The target is a type II toxin-antitoxin system VapC family toxin from an unclassified Rhizobium.

Target sequence: MSVIIDTNVLVRAIVQDNAEEAERAMAVLAAHEVVIPNQTFCELIWVLGRVYKLSHGELIGVVSAWSDTEGVVVDTAAVAAGLAIMKRGGDFADGIVAFEGRRMGGSVLATFDRRAARILADEGNECILV

Starting antibody Fv, numbered sequentially along each chain: VH: EVQLQESGPSLVKPSQTLSLTCSVTGDSISILFWSWIRKFPGNKLEYMGYIILFAGKDYHPSLKSRISITRDTSKNQYYLQLNSVTTEDTATYYCASFSNPVWGAGTTVTVSS VL: DIVLTQSPATLSVTPGDSVSLSCRASQSVDEYLHWYQQKSHESPRLLIKYAKELASGIPSRFSGSGSGTDFTLSINSVETEDFGMYFCQQGFEVHFTFGGGTKLEIK

Structure prediction before any mutation:
């Protein structure tokens, strides 16, 4: 049985700040093939960065480790796009948004963020500043 | 309070495998990354690698072919294994956490015939 | 790997002096630059995180500045307990790296 995993299950398993919840989360992850949607990854990165104060390199490590784990199914192309943006100092979610938007037929990302636009453009994503 | 303590041999012969243990005691809120860092004679620090819960790993490129970092959650321990050591691996070895860094006391390992 | 170059290698000062230690990165690390102190026979101690943020329990005579590639650790009025090694460390990439260190010693 393949199980779709939400953000809180991953946070409990990764952070280990509640031993009983962490054990239950780990048991689910170990017992099944798991599917991690792009939204779950984006939410996970936000929580780990803002709430748990992980550094940029630690956040890259979390996404990479989970996407490379046997029995874990991810949107490989989208995650790769998100990681490429992060490795340039950008935000994972911006890479995911750009990738998913293009897959849906979008061609240009509109953003207020000049730095994000520069990083996205360096990875081949056209942007316009609003 | 979380405490980290390294243990293992203080002397290892060239070409052998160095094996170190990091023991974790005290109340841990969370430790996402378990890492090994070493300090060479001359005060140079080298980040060796880490393990994330569930076996996510990353190693320094220069060590990748001969390093292994593993964990035993039932014992609250994690381990460093460094294969094929040379005298250049003589260092003080530390285990450390990342997000709110706590360092072990360090253990000095000499690689000598 | 991101190379961190610390200067000077050694800084000889008298207690009461104010000093600045430099760390330069081979590429931008944004604000993901941390400073550690290591005294003889002790484990490293975090002083400054994210370039400018004073770690818990660290005296206010320590401060950090910079972003991108150029970073500075400042010690206002050095005290005798401040002598030792100082390292910068980048957390921008997964393969974290340290600078070569600055030794702060008594003149």
């Amino acid at each position: 049985m393949s199980v779709i995993i939400d953000t809180n299950v991953l946070v409990r398993a990764i952070v280990q700040d509640n031993a009983e919840e962490a054990e239950r989360a780990m048991a689910v992850l170990a017992a099944h093939e798991v599917v991690i949607p792009n939204q779950t990854f984006c939410e996970l990165i936000w929580v780990l960065g803002r709430v748990y104060k992980l550094s940029h390199g630690e956040l890259i490590g979390v996404v990479s480790a989970w996407s490379d784990t046997e029995g874990v199914v991810v949107d490989t192309a989208a995650v790769a796009a998100g990681l490429a943006i992060m490795k340039r100092g950008g935000d994972f979610a911006d890479g995911i948004v750009a990738f998913e938007g293009r897959r849906m037929g979008g061609s240009v990302l509109a953003t207020f963020d000049r730095r994000a636009a520069r990083i996205l453009a360096d990875e081949g994503n056209e942007c316009i500043l609003v | 309070e979380v405490q980290l303590q390294e243990s293992g041999p203080s002397l290892v012969k060239p070409s052998q495998t160095l094996s170190l243990t990091c023991s974790v005691t005290g109340d841990s809120i969370s430790i996402l990354f378990w890492s090994w860092i070493r300090k060479f004679p001359g005060n140079k620090l080298e980040y060796m690698g880490y393990i994330i819960l569930f076996a996510g790993k990353d190693y320094h490129p220069s060590l990748k072919s001969r390093i292994s970092i593993t964990r035993d959650t039932s014992k609250n321990q994690y381990y460093l294994q460094l294969n094929s050591v040379t005298t250049e691996d003589t260092a003080t070895y530390y285990c450390a956490s990342f997000s709110n860094p706590v360092w072990g006391a360090g253990t000095t390992v000499t690689v000598s015939s | 790997d991101i190379v961190l170059t610390q200067s000077p290698a050694t800084l000889s000062v008298t207690p009461g002096d104010s000093v600045s230690l430099s760390c330069r990165a081979s590429q931008s690390v944004d604000e993901y630059l941390h400073w550690y102190q290591q005294k003889s026979h002790e484990s490293p101690r975090l002083l400054i995180k994210y370039a400018k943020e004073l770690a818990s329990g660290i005296p206010s005579r320590f401060s950090g500045s910079g972003s991108g590639t150029d970073f500075t650790l400042s010690i206002n009025s050095v005290e005798t307990e401040d002598f030792g090694m100082y390292f910068c460390q980048q957390g921008f990439e997964v393969h974290f790296t340290f600078g070569g260190g600055t030794k702060l010693e008594i003149k």

Plausible as they may look, all structures and binding effects here are computed, not measured.

The first step changes light tyrosine 32 to phenylalanine and light tyrosine 50 to leucine, and the result ranks far lower than the starting design, which remains the parent. Light Tyr32 originally rests against target His56, while light Tyr50 hydrogen-bonds to the backbone of target Lys53. Leucine's side chain cannot make that bond, a possible cause, but the variant has no reliable pose to inspect.

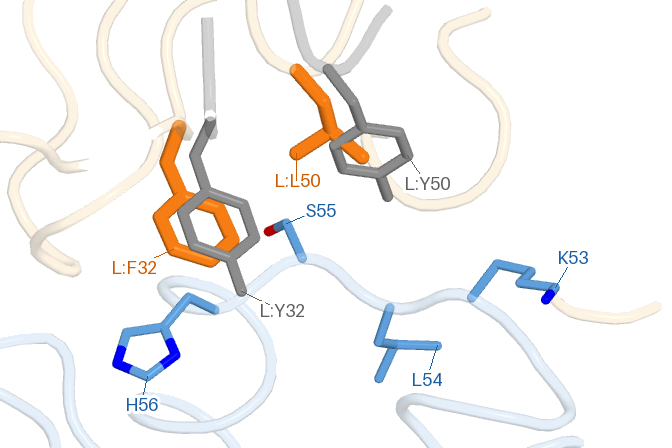
Light tyrosine 32 to phenylalanine and tyrosine 50 to leucine, with old side chains gray, new ones orange, and target Lys53 through His56 blue. The close-ups each come from a single predicted structure, whose polar contacts are dashed; the description keeps to bonds found in a majority of the models.

Changing heavy phenylalanine 98 to isoleucine is predicted to be advantageous and gives a new parent. Both side chains only graze target Glu58, so the contacts leave the gain unexplained.

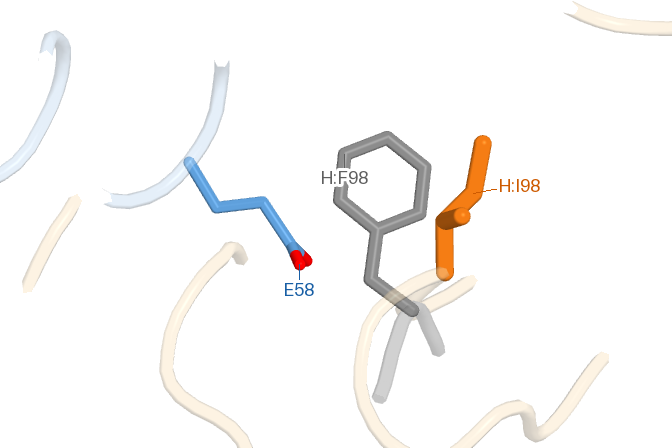
Heavy phenylalanine 98 to isoleucine, beside target Glu58.

Next come heavy leucine 53 to threonine and light glycine 91 to serine, which rank higher and are kept. Heavy Thr53 retains leucine's contact with target Met26 and also meets Gln16. Light Ser91 preserves the backbone hydrogen bonds to target Ser55 and Gly57, and its hydroxyl adds a bond to Ser55. Elsewhere, heavy Ser99 gains a hydrogen bond to target Glu58. Better polar pairing probably helps, though neither edit can be credited alone.

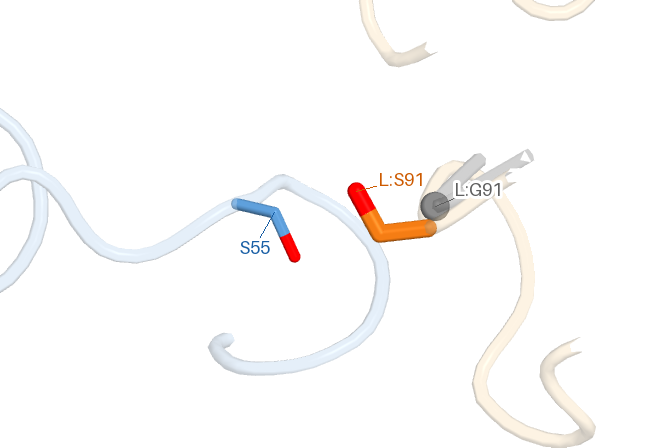
Light glycine 91 to serine, beside target Ser55.

Heavy serine 30 to glycine with light aspartate 30 to arginine ranks about level, so the parent stays. Heavy Gly30 still bonds to the backbone of target Val15, now through its own backbone. Light Arg30 gives up aspartate's salt bridge to target Arg115 and brings like charges together, but it lies against that arginine and bonds to the backbone of target Gly89. Gains and losses may cancel.

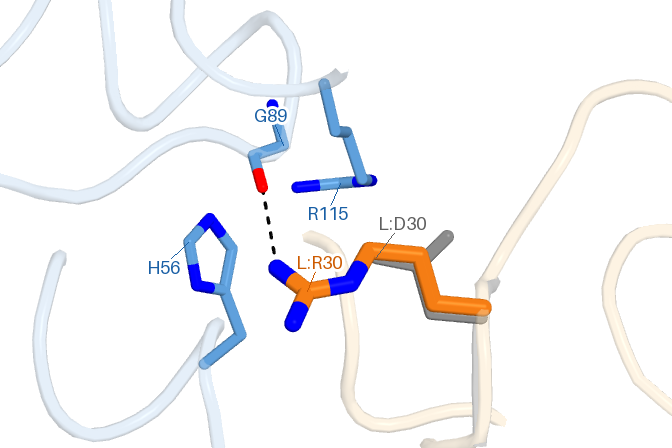
Light aspartate 30 to arginine, with target His56, Gly89 and Arg115.

The following step, heavy alanine 55 to isoleucine and heavy serine 99 to asparagine, is predicted to be tolerated without benefit and is not kept. Where alanine only brushes target Thr69, heavy Ile55 bonds to it through the backbone and reaches target Trp66. Heavy Ile98 also settles against target Glu58. Heavy Asn99, however, loses serine's hydrogen bond to that glutamate, perhaps offsetting the added packing.

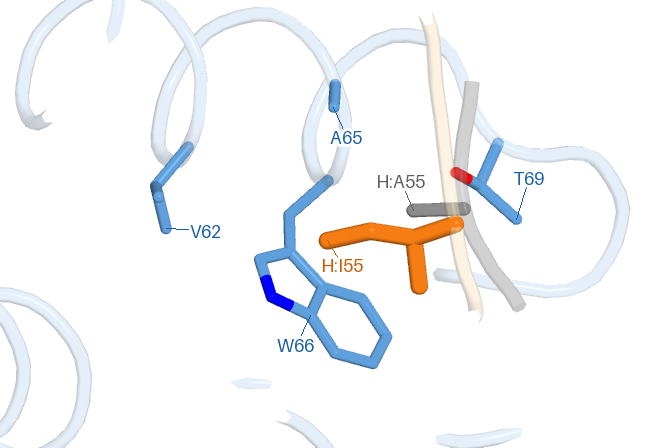
Heavy alanine 55 to isoleucine, with target Val62, Ala65, Trp66 and Thr69.

With heavy isoleucine 29 to serine and light valine 94 to alanine, the design is predicted to bind better and becomes the parent. Heavy residue 29 stays at the fringe, near target Gln16. Light Val94 skims target Gly57, Ile60 and Gly61, whereas alanine sits snugly against Ile60. A smaller side chain may let the loop approach this helix, although the heavy edit could also contribute.

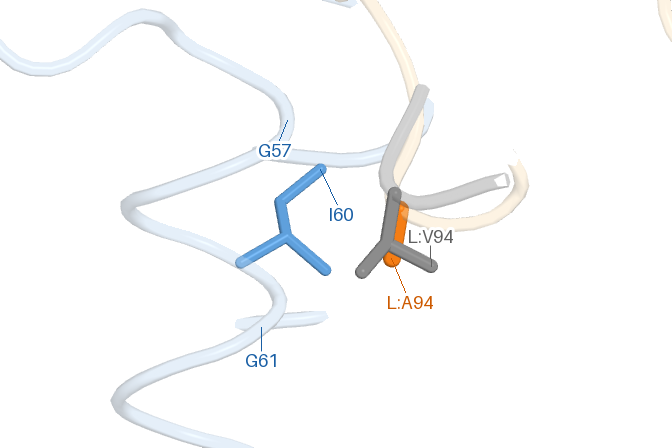
Light valine 94 to alanine, with target Gly57, Ile60 and Gly61.

Changing heavy tyrosine 50 to phenylalanine and light tyrosine 32 to phenylalanine leaves the ranking essentially unchanged, and the parent stands. Heavy Phe50 makes firmer contact with target Gly61, and light Phe32 covers target Ser55 and His56 as tyrosine does. The light Tyr32 hydroxyl looks dispensable, which casts suspicion on light Leu50 in the first step.

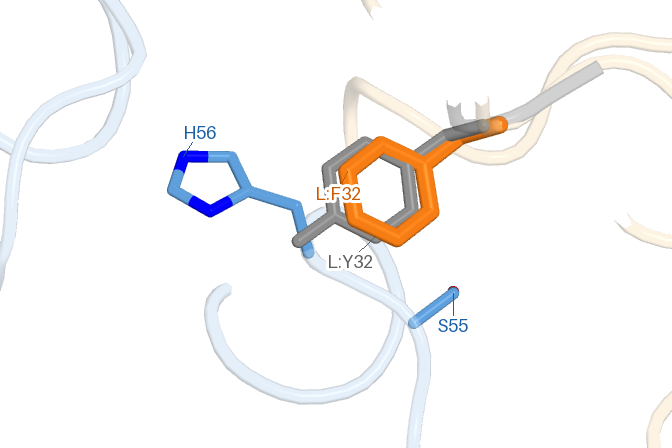
Light tyrosine 32 to phenylalanine, with target Ser55 and His56.

Heavy phenylalanine 33 to tyrosine plus light tyrosine 50 to glutamine yields a poorer predicted binder, which is dropped. Heavy Tyr33 holds on to target Glu58 but loses Val62, a nonpolar partner that may suit phenylalanine better. Light Gln50 makes no lasting contact, forfeiting the bond to target Lys53 and the packing against Ser55. Either loss could outweigh a new contact between heavy Leu32 and target Val15.

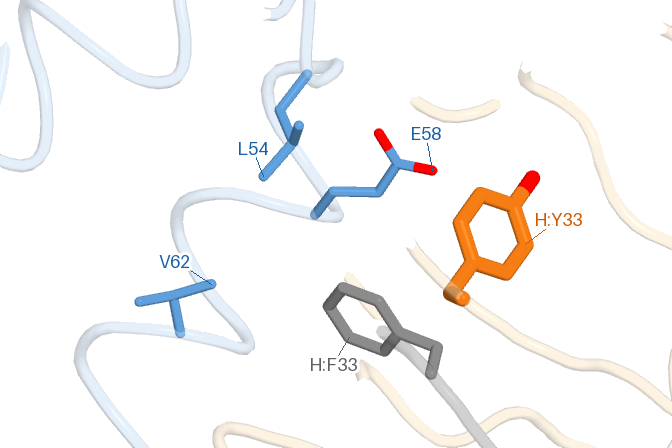
Heavy phenylalanine 33 to tyrosine, with target Leu54, Glu58 and Val62.

Light phenylalanine 92 to tyrosine and light phenylalanine 96 to tyrosine are together predicted to be severely damaging and are discarded. In the parent, light Phe92 lies against target His56 and Gly89, and light Phe96 against target Gly57 and Glu58. The variant cannot be placed with confidence, so poor accommodation of the added hydroxyls is only a guess.

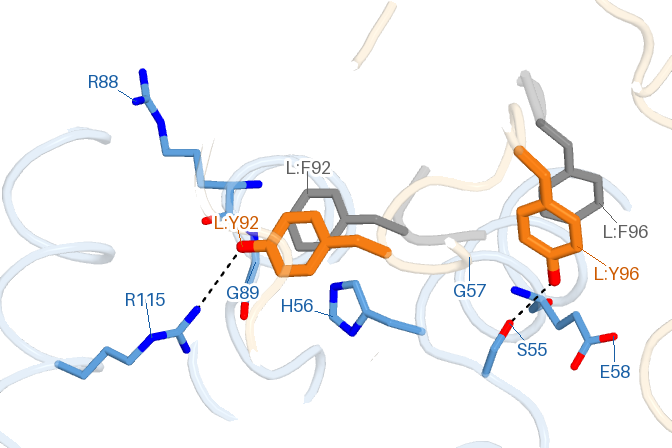
Light phenylalanines 92 and 96 to tyrosine, with target Ser55 through Glu58, Arg88, Gly89 and Arg115.

A step combining heavy serine 29 to alanine and light serine 91 to asparagine ranks lower, leaving the parent in place. Heavy Ala29 engages target Gln16 more closely, light Asn91 maintains serine's hydrogen bonds while pressing on target Ser55, and heavy Leu32 picks up target Val15. Yet heavy Phe33 loses target Val62, and light Tyr50 loses target Ser55. The bulkier asparagine may shift the fit, improving local contacts at a cost elsewhere.

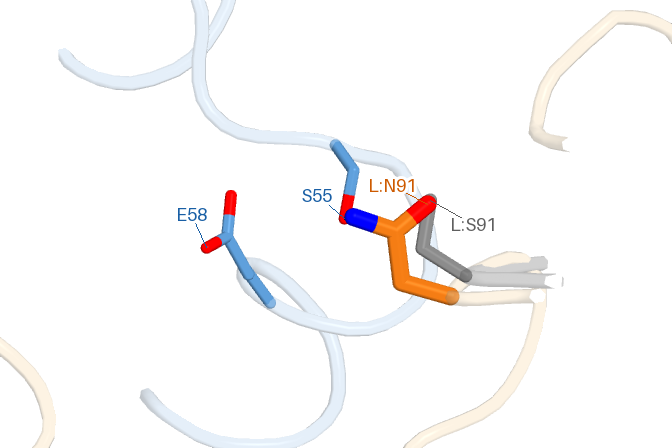
Light serine 91 to asparagine, with target Ser55 and Glu58.

After the single edit light phenylalanine 92 to leucine, the design is predicted to bind worse and is set aside. Packing against target His56 and Gly89 and the backbone bond to Gly57 give way to glancing contacts. Light Tyr32 and Tyr50 both slip off target Ser55, and the bond to target Lys53 disappears, though some contacts form elsewhere. The flat aromatic ring appears to seat this whole part of the light chain.

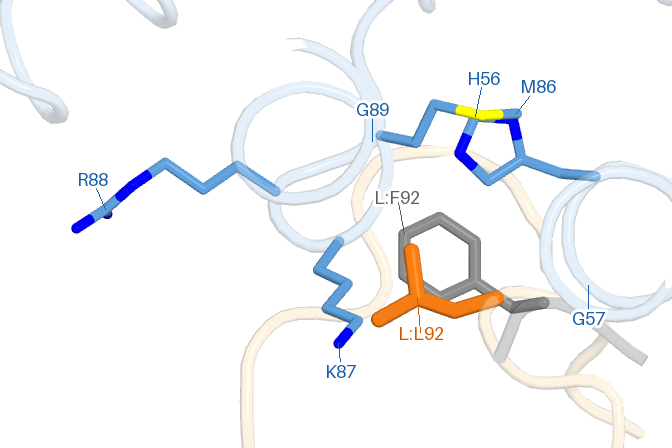
Light phenylalanine 92 to leucine, with target His56, Gly57 and Met86 through Gly89.

Pairing light phenylalanine 92 to tyrosine with light alanine 94 to leucine ranks far lower, and neither edit is kept. Light Tyr92 preserves the parent's contacts and adds hydrogen bonds to the backbone of target Arg88 and Gly89. Light Leu94 meets target Gly61 instead of Ile60. Excess bulk there would fit the earlier result with alanine, but light Tyr92 has now appeared in two steep declines and cannot be cleared.

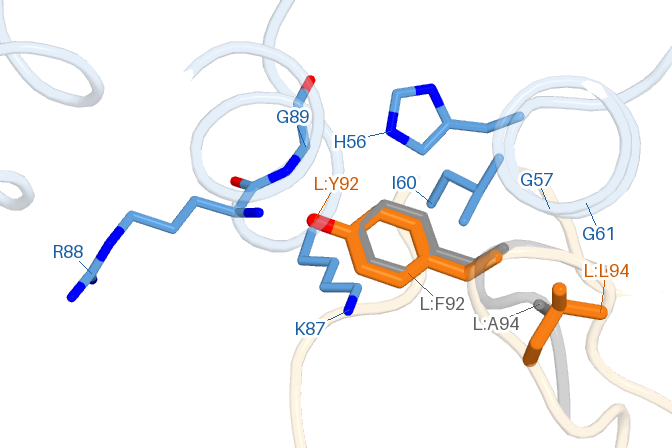
Light phenylalanine 92 to tyrosine and alanine 94 to leucine, with target His56, Ile60, Gly61, Arg88 and Gly89.

Heavy phenylalanine 33 to lysine and heavy lysine 57 to methionine make a much poorer predicted binder, so the parent is retained. Heavy Lys57 scarcely reaches target Ala65, whereas heavy Phe33 lies across target Glu58 and Val62. Lysine might seem a natural partner for that glutamate, but losing the ring may matter more. No dependable pose emerges to check this.

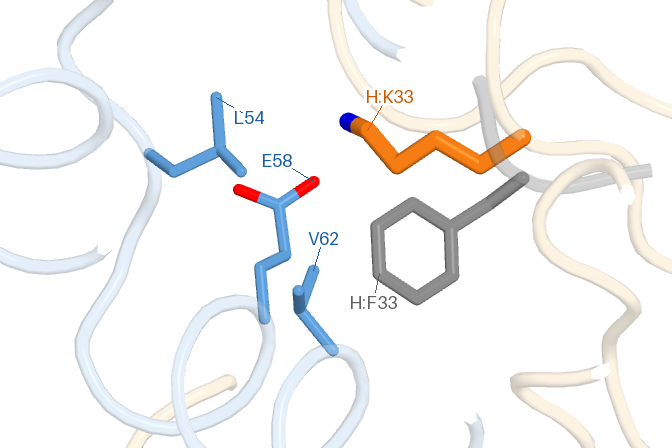
Heavy phenylalanine 33 to lysine, overlaid on the parent's pose, with target Leu54, Glu58 and Val62.

Changing heavy leucine 32 to valine and light glutamate 93 to serine ranks higher, and both edits carry forward. Heavy Val32 contacts target Val15 in place of Ile14 and Leu54. Meanwhile heavy Ile52 reaches target Ile14, and heavy Thr53 bonds to the backbone of target Ala13. Light residue 93 remains marginal, near target Gly57. The shorter valine may let the neighbouring loop move in, though removing the light chain charge could matter too.

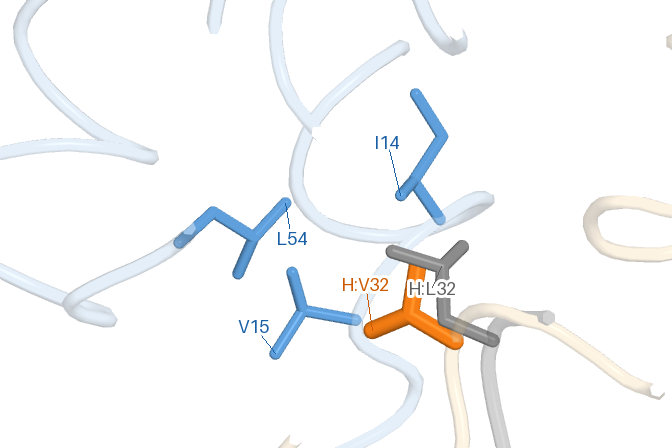
Heavy leucine 32 to valine, with target Ile14, Val15 and Leu54.

Heavy serine 30 to threonine with heavy glycine 56 to alanine gives a better predicted binder, which is adopted. Heavy residue 30 has no persistent target contact in either form. Heavy Ala56 turns glycine's faint contacts with target Ala65 and Trp66 into real packing, and heavy Val32 gains target Ile14. The alanine methyl plausibly fills a small gap, but it is not tested alone.

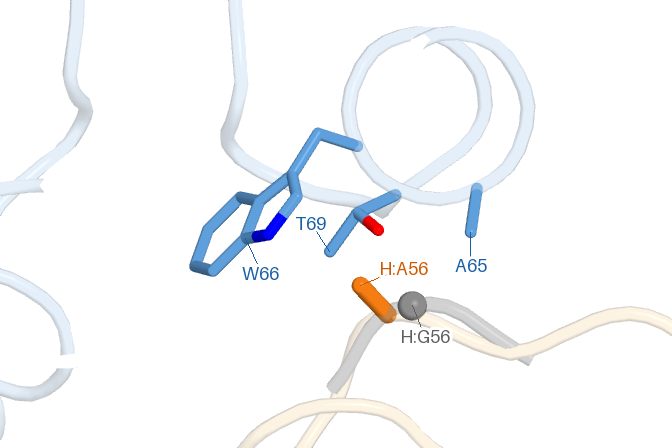
Heavy glycine 56 to alanine, with target Ala65, Trp66 and Thr69.

This design is the best overall, ranking far higher than the start, with a confidently predicted interface. It carries heavy Ser29, Thr30, Val32, Thr53, Ala56 and Ile98, and light Ser91, Ser93 and Ala94.

Final sequence: VH: EVQLQESGPSLVKPSQTLSLTCSVTGDSSTIVFWSWIRKFPGNKLEYMGYIITFAAKDYHPSLKSRISITRDTSKNQYYLQLNSVTTEDTATYYCASISNPVWGAGTTVTVSS VL: DIVLTQSPATLSVTPGDSVSLSCRASQSVDEYLHWYQQKSHESPRLLIKYAKELASGIPSRFSGSGSGTDFTLSINSVETEDFGMYFCQQSFSAHFTFGGGTKLEIK

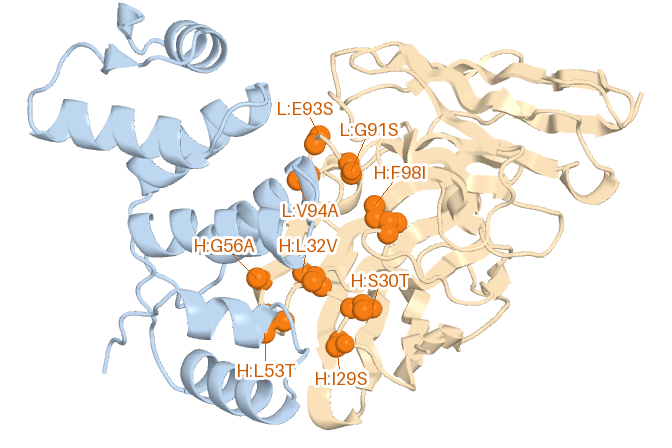
The final complex, with the target pale blue, the binder pale orange, and side chains that differ from the start as orange spheres.

Against this target, the predictions favor aromatic rings around the stretch from Lys53 to Val62. Phenylalanine suits heavy 33 and light 92 and 96, with the most direct evidence at light 92. Tyrosine at light 50 supplies a hydrogen bond to the target backbone, while either ring seems acceptable at light 32. Serines at light 91 and heavy 99 pair with target Ser55 and Glu58. The salt bridge from light Asp30 to target Arg115 appears replaceable.

On the hydrophobic surface around target Ile14, Met26 and Trp66, the favored design retains heavy Ile52 and Phe54, which are never varied, and surrounds them with compact residues: heavy Val32, Thr53 and Ala56. Alanine likewise suits light 94, against target Ile60. Although most of the evidence comes from paired edits, the predictions argue against removing the rings at heavy 33 or light 50 and 92, adding hydroxyls to the phenylalanines at heavy 33 or light 92 and 96, and going larger than serine at light 91 or alanine at light 94.